# Side-chain changes in a minibinder against a pectinesterase inhibitor domain

A phenylalanine near the end of the target chain lay amid a largely hydrophobic, helical binding site. The target was a pectinesterase inhibitor domain-containing protein from Brassicaceae, and the binder was a 71-residue design that laid two helices across this site. All structures and binding effects described here were computed, and none was measured.

Target sequence: MEFFVSVVILSGLVLAPTNNAASKTINVKGIVETILKSKKYASSTEPALRTCVKLYDNAYGSLKEALMNVKSSNYKSANMHLSAALDEPGICQNGFKEKHAKSPVTNENNVSFQKILIPLAFTNML

Starting binder sequence: SLKEIVEEFKKLAMQEIKDFFKKRKYFRELRMEEEGETEEDEEEDEEDEKMEKEMLEEVEDYAKEFKEILE

Predicted starting complex, target first:
């Protein structure tokens, strides 16, 4: 197996999906902030919404680190940061379940999870 | 060839995704056997099937786009 070639090819495959995941997390953070500004939500869910803003900010930071790791072919570090980011949409979603409330961002959390899992799956090869 | 390596990575990533959802289904089935099926369980199965399909298509697209760059 051509190890050098495999590493370069994997970097190329993982760059776009990692960047797309990062873009999605910032988009969702903005959506949650808009919901908070609109005040169109059950008041009991405000802490869950505010926590989601923090979680998505953390996810974005982790994804930016993963992107740097991919660019330097550091796939173990990339995998770690992608795994950390993957947890955040689920934690956001579960915060509403704990309040016995329907999440206003269920679809956004699901899509974010999908976009993060894709590059993570690629980094699991190494 | 470079395109063959891309295809191999695509297939392996797809298998990782399939295994992930297989595990989720397995553990959901264990919980259902112990606690009984709920409407939430049926909705989760349907959402997981949709999610898996969309993700496999997305992986295919990323691999296709990268193979075009390698030309």
């Amino acid at each position: 197996m051509e190890f050098f070639v495999s590493v370069v090819i994997l970097s190329g495959l993982v760059l776009a999906p990692t960047n797309n995941a990062a873009s999605k997390t910032i988009n969702v953070k903005g959506i949650v902030e808009t919901i908070l500004k609109s005040k169109k939500y059950a008041s009991s869910t405000e802490p869950a919404l505010r926590t989601c803003v923090k979680l998505y900010d953390n996810a974005y930071g982790s994804l930016k680190e993963a992107l740097m790791n991919v660019k330097s072919s550091n796939y173990k570090s990339a995998n770690m940061h992608l795994s950390a980011a993957l947890d955040e949409p689920g934690i956001c979603q579960n915060g509403f379940k704990e309040k016995h409330a329907k999440s206003p961002v269920t679809n956004e959390n699901n899509v974010s999870f999908q976009k993060i899992l894709i590059p993570l799956a690629f980094t699991n090869m190494l | 060839s470079l395109k063959e390596i891309v295809e191999e990575f695509k297939k392996l990533a797809m298998q990782e995704i399939k295994d992930f959802f297989k595990k989720r289904k397995y553990f959901r089935e264990l919980r259902m056997e112990e606690e009984g099926e709920t409407e939430e369980d049926e909705e989760e199965d349907e959402e997981d099937e949709k999610m898996e399909k969309e993700m496999l298509e997305e992986v295919e697209d990323y691999a296709k786009e990268f193979k075009e760059i390698l030309e």

In each round, a script applied three changes to the running best, initially the starting design. Changes were carried forward only when predicted binding improved.

## Round 1: Positions 2, 13 and 66

The binder changes were Leu2 to Gly, Ala13 to Leu and Phe66 to Leu. On the target, Leu2 had touched Ile9, Ala13 had faced Ala121 and Phe122, and Phe66 had covered Ile9, Gly12 and Leu13. The predicted outcome was a large loss of binding.

The leucine at position 13 additionally reached target Met125, but Gly2 made no stable contact and Leu66 kept only target Leu13. Thinner packing around target Ile9 and crowding at position 13 were both plausible causes.

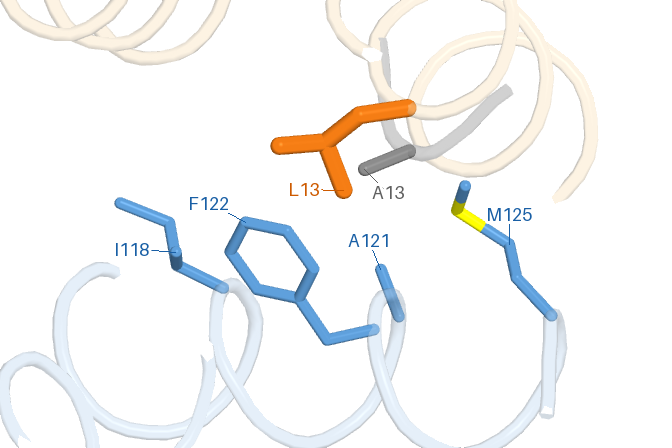
Ala13 to Leu, with the old side chain in gray, the new one in orange, and target Ile118, Ala121, Phe122 and Met125 in blue. Here and below, any dashes link polar atoms that lie close in one sampled model; only those that persist from model to model count as bonds in the text.

## Round 2: Positions 6, 20 and 59

Val6 to Ala, Phe20 to Tyr and Val59 to Thr altered residues resting, respectively, on target Leu13, on Phe113 and Leu117, and on Ile118 and Phe122. The computed verdict was neutral for binding.

Ala6 and Tyr20 retained those partners, while Thr59 kept only Phe122. Tyrosine and threonine resemble the residues they replaced in shape, which probably preserved the fit.

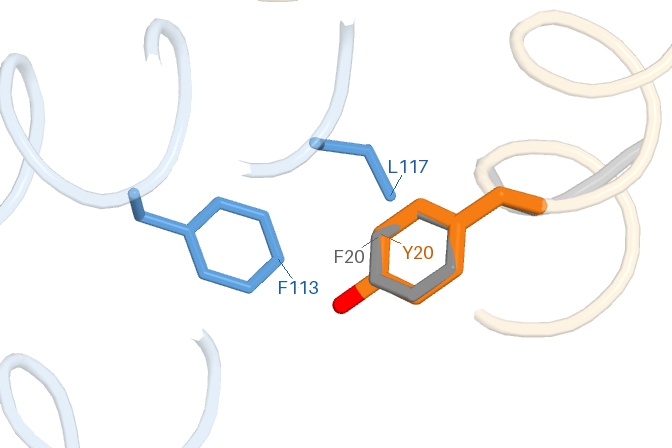
Phe20 to Tyr beside target Phe113 and Leu117.

## Round 3: Positions 17, 20 and 24

The first helix received Ile17 to Glu, Phe20 to Gly and Arg24 to Trp. Ile17 had contacted target Ala121, Phe20 had covered target Phe113 and Leu117, and Arg24 had grazed Phe113. The variant was predicted to bind far less tightly than the running best.

It could not be placed reliably on the target. Exchanging two hydrophobic residues for a charge and a helix-weakening glycine may have undermined this stretch.

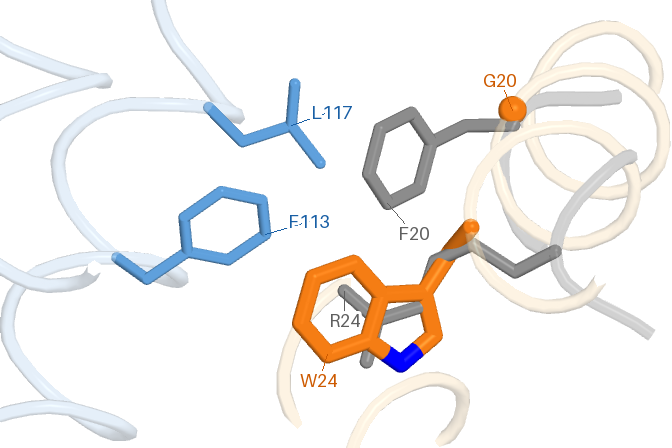
Arg24 to Trp and Phe20 to Gly, overlaid on the earlier design's pose near target Phe113 and Leu117.

## Round 4: Positions 5, 16 and 55

This round combined Ile5 to Met, Glu16 to Tyr and Met55 to Phe. On the target, Ile5 had touched Ile9, Glu16 had met Ala121 and Asn124, and Met55 had met Gln114 and Leu117. In short, predicted binding was much worse.

Met5 moved to target Ser6 and Leu10, Tyr16 hydrogen-bonded to Asn124, and Phe55 added target Phe113 and Ile118. Binder Val6 and Phe9 also switched partners, suggesting that the added bulk displaced the first helix.

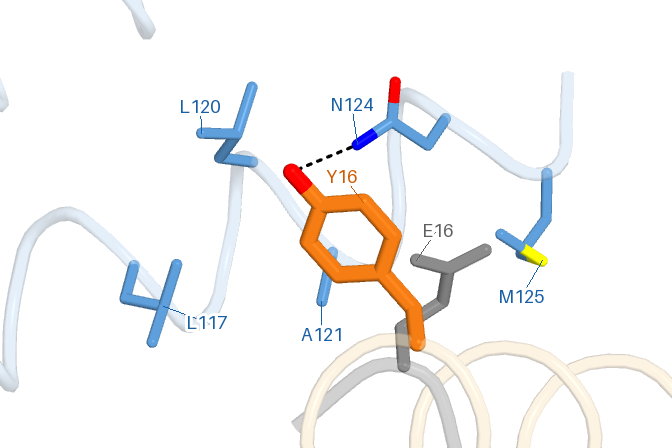
Glu16 to Tyr among target Leu117, Leu120, Ala121, Asn124 and Met125.

## Round 5: Positions 6, 9 and 55

The changes were Val6 to Met, Phe9 to His and Met55 to Asn. Phe9 had spanned target Ser6, Ile9, Leu10, Leu13 and Met125, with Val6 also on Leu13 and Met55 on target Gln114 and Leu117. Together they left predicted affinity about level.

Met6 touched target Ile9, His9 kept Ile9 and Leu10, and Asn55 hydrogen-bonded to the Gln114 backbone. New packing by binder Ile17 and Phe21 against Leu117 may have offset the smaller ring.

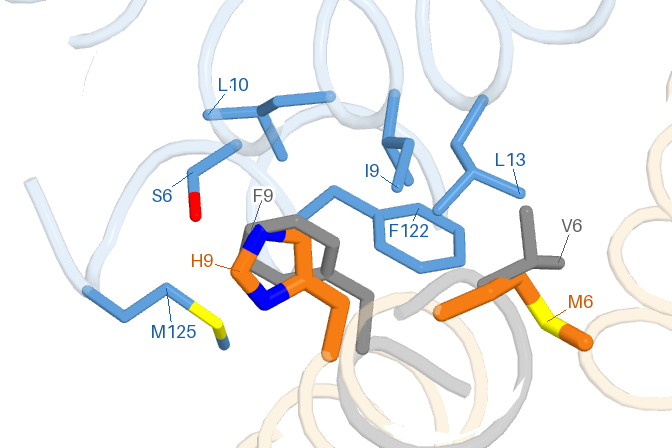
Phe9 to His and Val6 to Met near target Ser6, Ile9, Leu10 and Leu13.

## Round 6: Positions 8, 9 and 54

Glu8 to Ala, Phe9 to Ala and Glu54 to Asn came next. Phe9 had bridged the target's two terminal helices, whereas Glu8 had lacked a stable partner and Glu54 had only brushed target Gln114. The modelled outcome was a loss of binding.

Ala9 retained only target Met125, and binder Ile5 lost target Ile9. Contacts at positions 8 and 54 were unchanged, making the missing ring the likeliest cause.

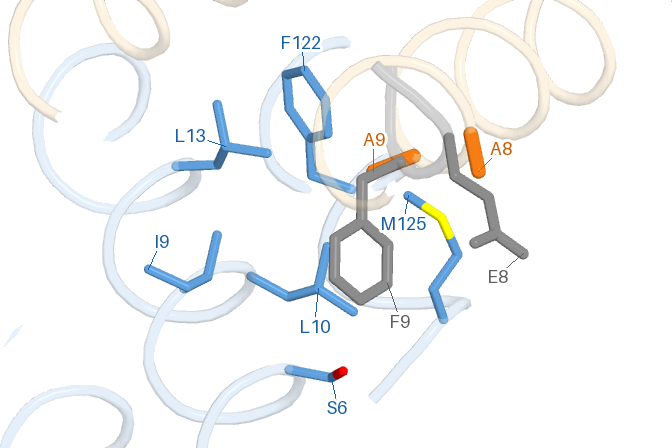
Phe9 to Ala and Glu8 to Ala, with target Ile9, Leu10, Leu13 and Met125.

## Round 7: Positions 10, 12 and 16

The variant carried Lys10 to Asn, Leu12 to Ile and Glu16 to Ile. On the target, Lys10 had grazed Phe122, Leu12 had touched Met125, and Glu16 had met Ala121 and Asn124. The computed verdict was strongly destabilizing for binding.

Ile16 traded Asn124 for Met125, and the other contacts persisted. So small a shift did not explain the loss.

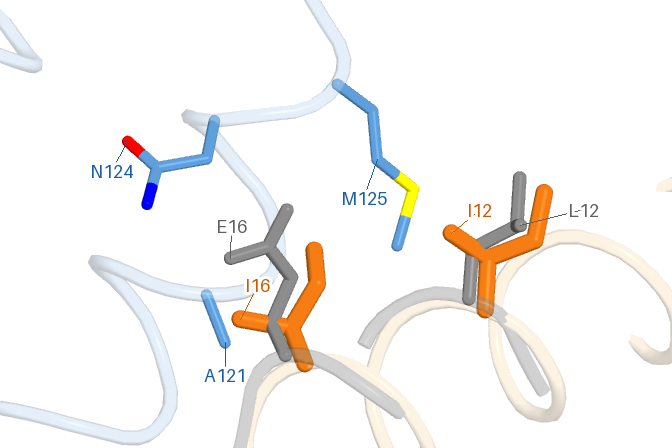
Glu16 to Ile and Leu12 to Ile opposite target Ala121, Asn124 and Met125.

## Round 8: Positions 20, 66 and 71

The changes were Phe20 to Val, Phe66 to Glu and Glu71 to Asn. Phe20 had covered target Phe113 and Leu117, Phe66 had covered target Ile9, Gly12 and Leu13, and Glu71 had no lasting contact. This variant was predicted to bind more tightly and became the running best.

Val20 kept Leu117, which binder Ile17 now also reached. Glu66 lay against Gly12 and Leu13, and Asn71 stayed free. Smaller side chains may have let the helices settle better, although no single change could be credited.

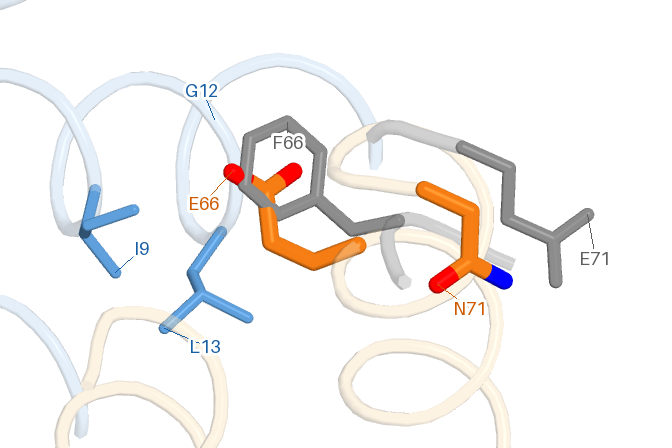
Phe66 to Glu and Glu71 to Asn, with target Ile9, Gly12 and Leu13.

## Round 9: Positions 9, 51 and 59

Phe9 to Leu was combined with Met51 to Thr and Val59 to Trp. Phe9 had held its broad patch around target Leu10, Met51 had touched target Asn110 and Gln114, and Val59 had touched target Ile118. Put briefly, the prediction was far worse.

No dependable binding geometry emerged. Tryptophan may have been too large for the space beside Ile118, and losing the ring at position 9 may have contributed.

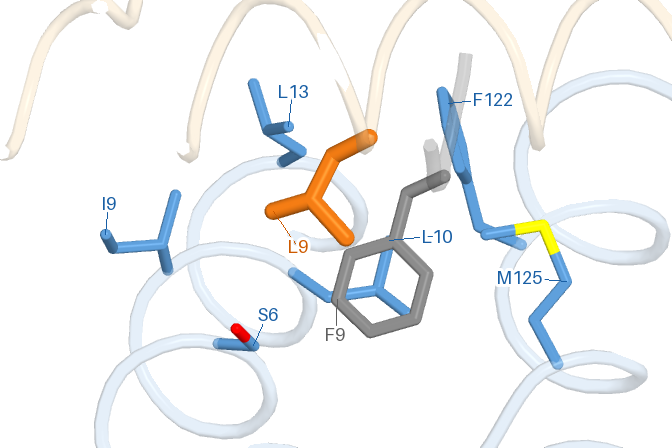
Phe9 to Leu among target Ser6, Ile9, Leu10, Leu13, Phe122 and Met125.

## Round 10: Positions 51, 54 and 59

The second helix received Met51 to Gln, Glu54 to Lys and Val59 to Tyr. On the target, Met51 had rested against Asn110 and Gln114, Glu54 had hydrogen-bonded to Gln114, and Val59 had met Ile118. The changes severely compromised predicted affinity.

The model again gave no trustworthy placement. An oversized ring at position 59 was a likely cause, but both this round and the last also replaced Met51.

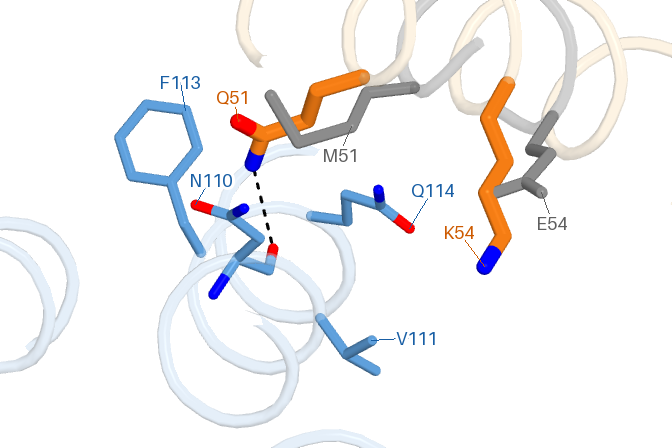
Met51 to Gln and Glu54 to Lys near target Asn110, Val111, Phe113 and Gln114.

## Round 11: Positions 2, 20 and 62

The changes were Leu2 to Gln, Val20 to Gly and Tyr62 to Lys. On the target, Leu2 had brushed Val5, Val20 had touched Leu117, and Tyr62 had covered Ala16, Pro17 and Ile118 while hydrogen-bonding to Asn20. The outcome was a steep drop in predicted binding.

Gln2 gained hydrogen bonds to target Phe4 and Ser6, but Gly20 only grazed target Phe113 and Lys62 kept just Ile118. Binder Glu58 also lost its salt bridge to target Lys115. These losses apparently outweighed the new polar contacts.

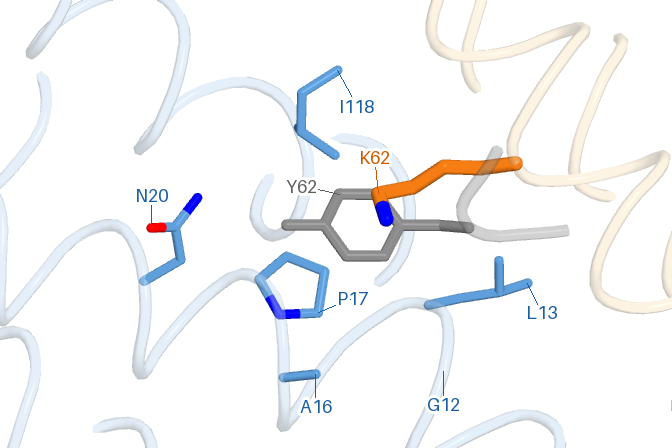
Tyr62 to Lys beside target Ala16, Pro17, Asn20 and Ile118.

## Round 12: Positions 13, 58 and 70

This round introduced Ala13 to Asp, Glu58 to Pro and Leu70 to Met. On the target, Ala13 had faced Ala121 and Phe122, Glu58 had engaged Lys115 and Ile118, and Leu70 had touched Ile9. The set was computed to be highly destabilizing for binding.

The bound arrangement was too uncertain to interpret. Aspartate would put a charge against a nonpolar surface, while proline would remove the salt bridge and probably distort the second helix.

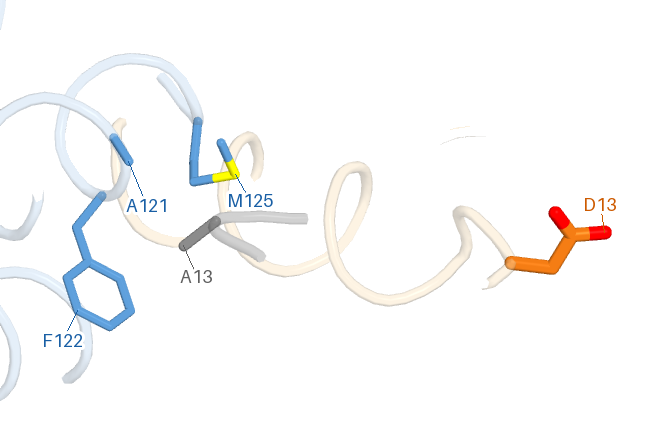
Ala13 to Asp, overlaid on the earlier design's pose near target Ala121, Phe122 and Met125.

## Round 13: Positions 10, 13 and 17

Lys10 to Gly, Ala13 to Leu and Ile17 to Val all faced the target's last helix. There, Lys10 had skimmed Phe122, Ala13 had met Ala121 and Phe122, and Ile17 had met Leu117 and Ala121. The variant was expected to bind much more weakly than the running best.

Its contacts could not be assigned with confidence. As in round 1, leucine may have overfilled position 13, and glycine may also have loosened the helix.

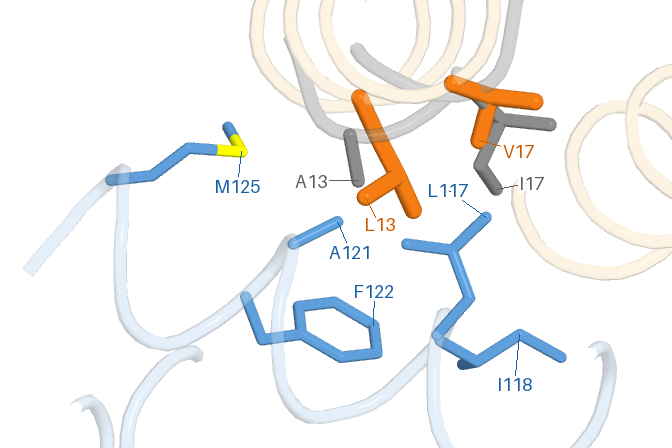
Ala13 to Leu and Ile17 to Val, with target Leu117, Ile118, Ala121 and Phe122.

## Round 14: Positions 13, 47 and 59

The changes were Ala13 to Ile, Glu47 to Ser and Val59 to Met. Ala13 had sat against target Ala121 and Phe122, Glu47 had grazed target Asn110, and Val59 had touched target Ile118. In sum, modelled binding was much worse.

Ile13 kept both partners, Ser47 hydrogen-bonded to Asn110, and Met59 shifted to Phe122. Binder Ile17 lost target Leu117 and Ala121, suggesting that the larger residues propped the surfaces apart.

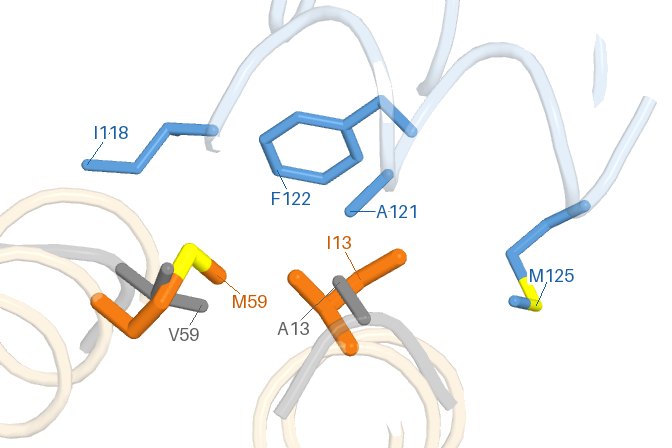
Ala13 to Ile and Val59 to Met around target Ile118, Ala121, Phe122 and Met125.

## Round 15: Positions 16, 54 and 62

The variant combined Glu16 to Gln, Glu54 to Asp and Tyr62 to Phe. Glu16 had touched target Ala121 and Asn124, while Glu54 and Tyr62 had hydrogen-bonded to target Gln114 and Asn20, respectively. The changes roughly preserved predicted affinity and were not kept.

Gln16 hydrogen-bonded to Asn124 and the Ala121 backbone, while Asp54 scarcely reached Gln114. Phe62 still covered target Ala16, Pro17 and Ile118, suggesting that the ring mattered more than its hydroxyl.

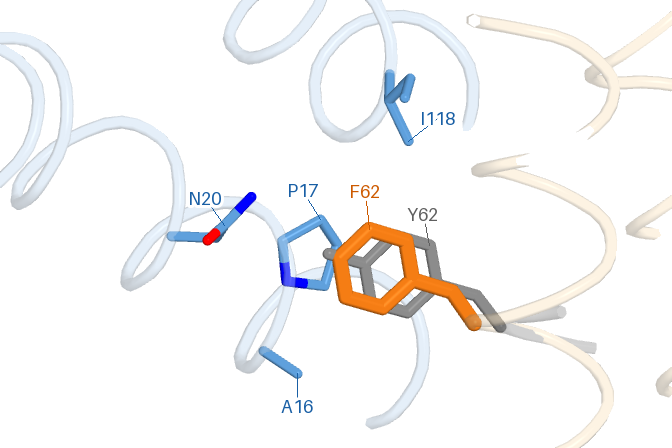
Tyr62 to Phe against target Ala16, Pro17, Asn20 and Ile118.

## Round 16: Positions 21, 66 and 70

The changes were Phe21 to Tyr, Glu66 to Lys and Leu70 to Met. On the target, Phe21 had brushed Phe113, Glu66 had lain against Gly12 and Leu13, and Leu70 had touched Ile9. The predicted result was weaker binding.

Tyr21 lightly touched target Phe113 and Leu117, Met70 kept Ile9, and Lys66 lost Gly12. That lost contact may have mattered, but no charged partner explained a preference for glutamate.

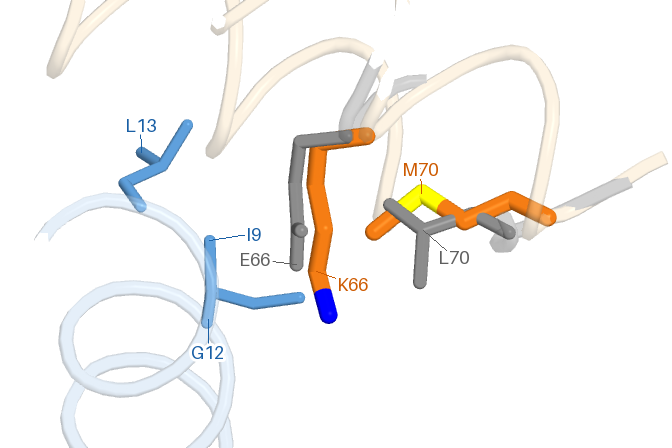
Glu66 to Lys and Leu70 to Met near target Ile9, Gly12 and Leu13.

## Round 17: Positions 16, 54 and 55

This round combined Glu16 to Val, Glu54 to Asn and Met55 to Ala. On the target, Glu16 had met Ala121 and Asn124, Glu54 had hydrogen-bonded to Gln114, and Met55 had covered Gln114, Leu117 and Ile118. The computed verdict was stabilizing for binding, and all three changes were kept.

Val16 retained both partners, Asn54 rested on Gln114, and Ala55 made only glancing contact. Binder Val20 and Arg24 gained target Phe113, and binder Phe21 gained Leu117. Removing bulk at position 55 may have let the first helix close onto this patch.

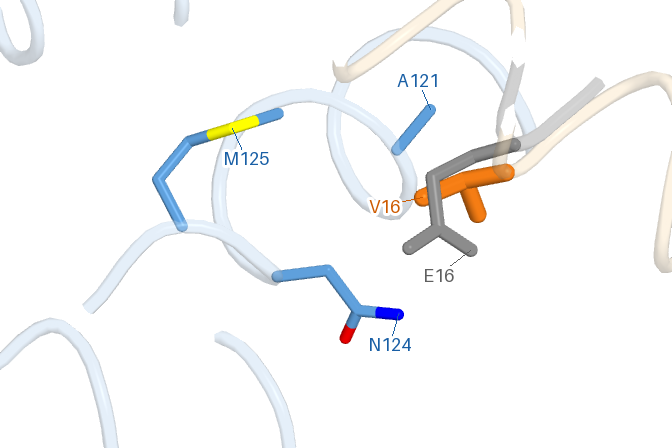
Glu16 to Val beside target Ala121, Asn124 and Met125.

## The best design and the target's preferences

The round 17 variant was the best overall, with far better predicted binding than the start. It carried Phe20 to Val, Phe66 to Glu and Glu71 to Asn from round 8, together with Glu16 to Val, Glu54 to Asn and Met55 to Ala.

Final binder sequence: SLKEIVEEFKKLAMQVIKDVFKKRKYFRELRMEEEGETEEDEEEDEEDEKMEKNALEEVEDYAKEEKEILN

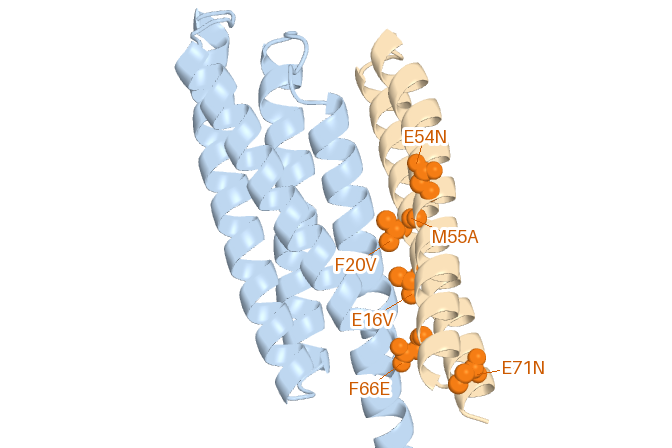
The whole final complex, with the target in pale blue, the binder in pale orange, and side chains that differ from the start as orange spheres.

Because changes always came in groups, preferences at single positions were inferences. The predictions favored rings at two binder positions: Phe9, across target Ile9, Leu10, Leu13 and Met125, and Tyr62, against target Ala16, Pro17 and Ile118. Histidine appeared acceptable at 9 and phenylalanine at 62. Facing target Ile118, Ala121 and Phe122, they favored compact residues, namely alanine at 13 and valine or the similarly shaped threonine at 59.

Around this core, the predictions favored hydrophobic packing by binder Ile17, Val20 and Phe21 on the target's Phe113 and Leu117 patch, and a salt bridge from binder Glu58 to target Lys115. Valine at 16, alanine at 55 and glutamate at 66 belonged to improved designs, although isoleucine at 16 appeared in a much poorer one.

The predictions disfavored sets that enlarged position 13 or 59, put glycine at 20 or proline at 58, or removed the ring at 9 or 62. Overall, they favored a close fit of both helices over extra contacts from bulkier side chains.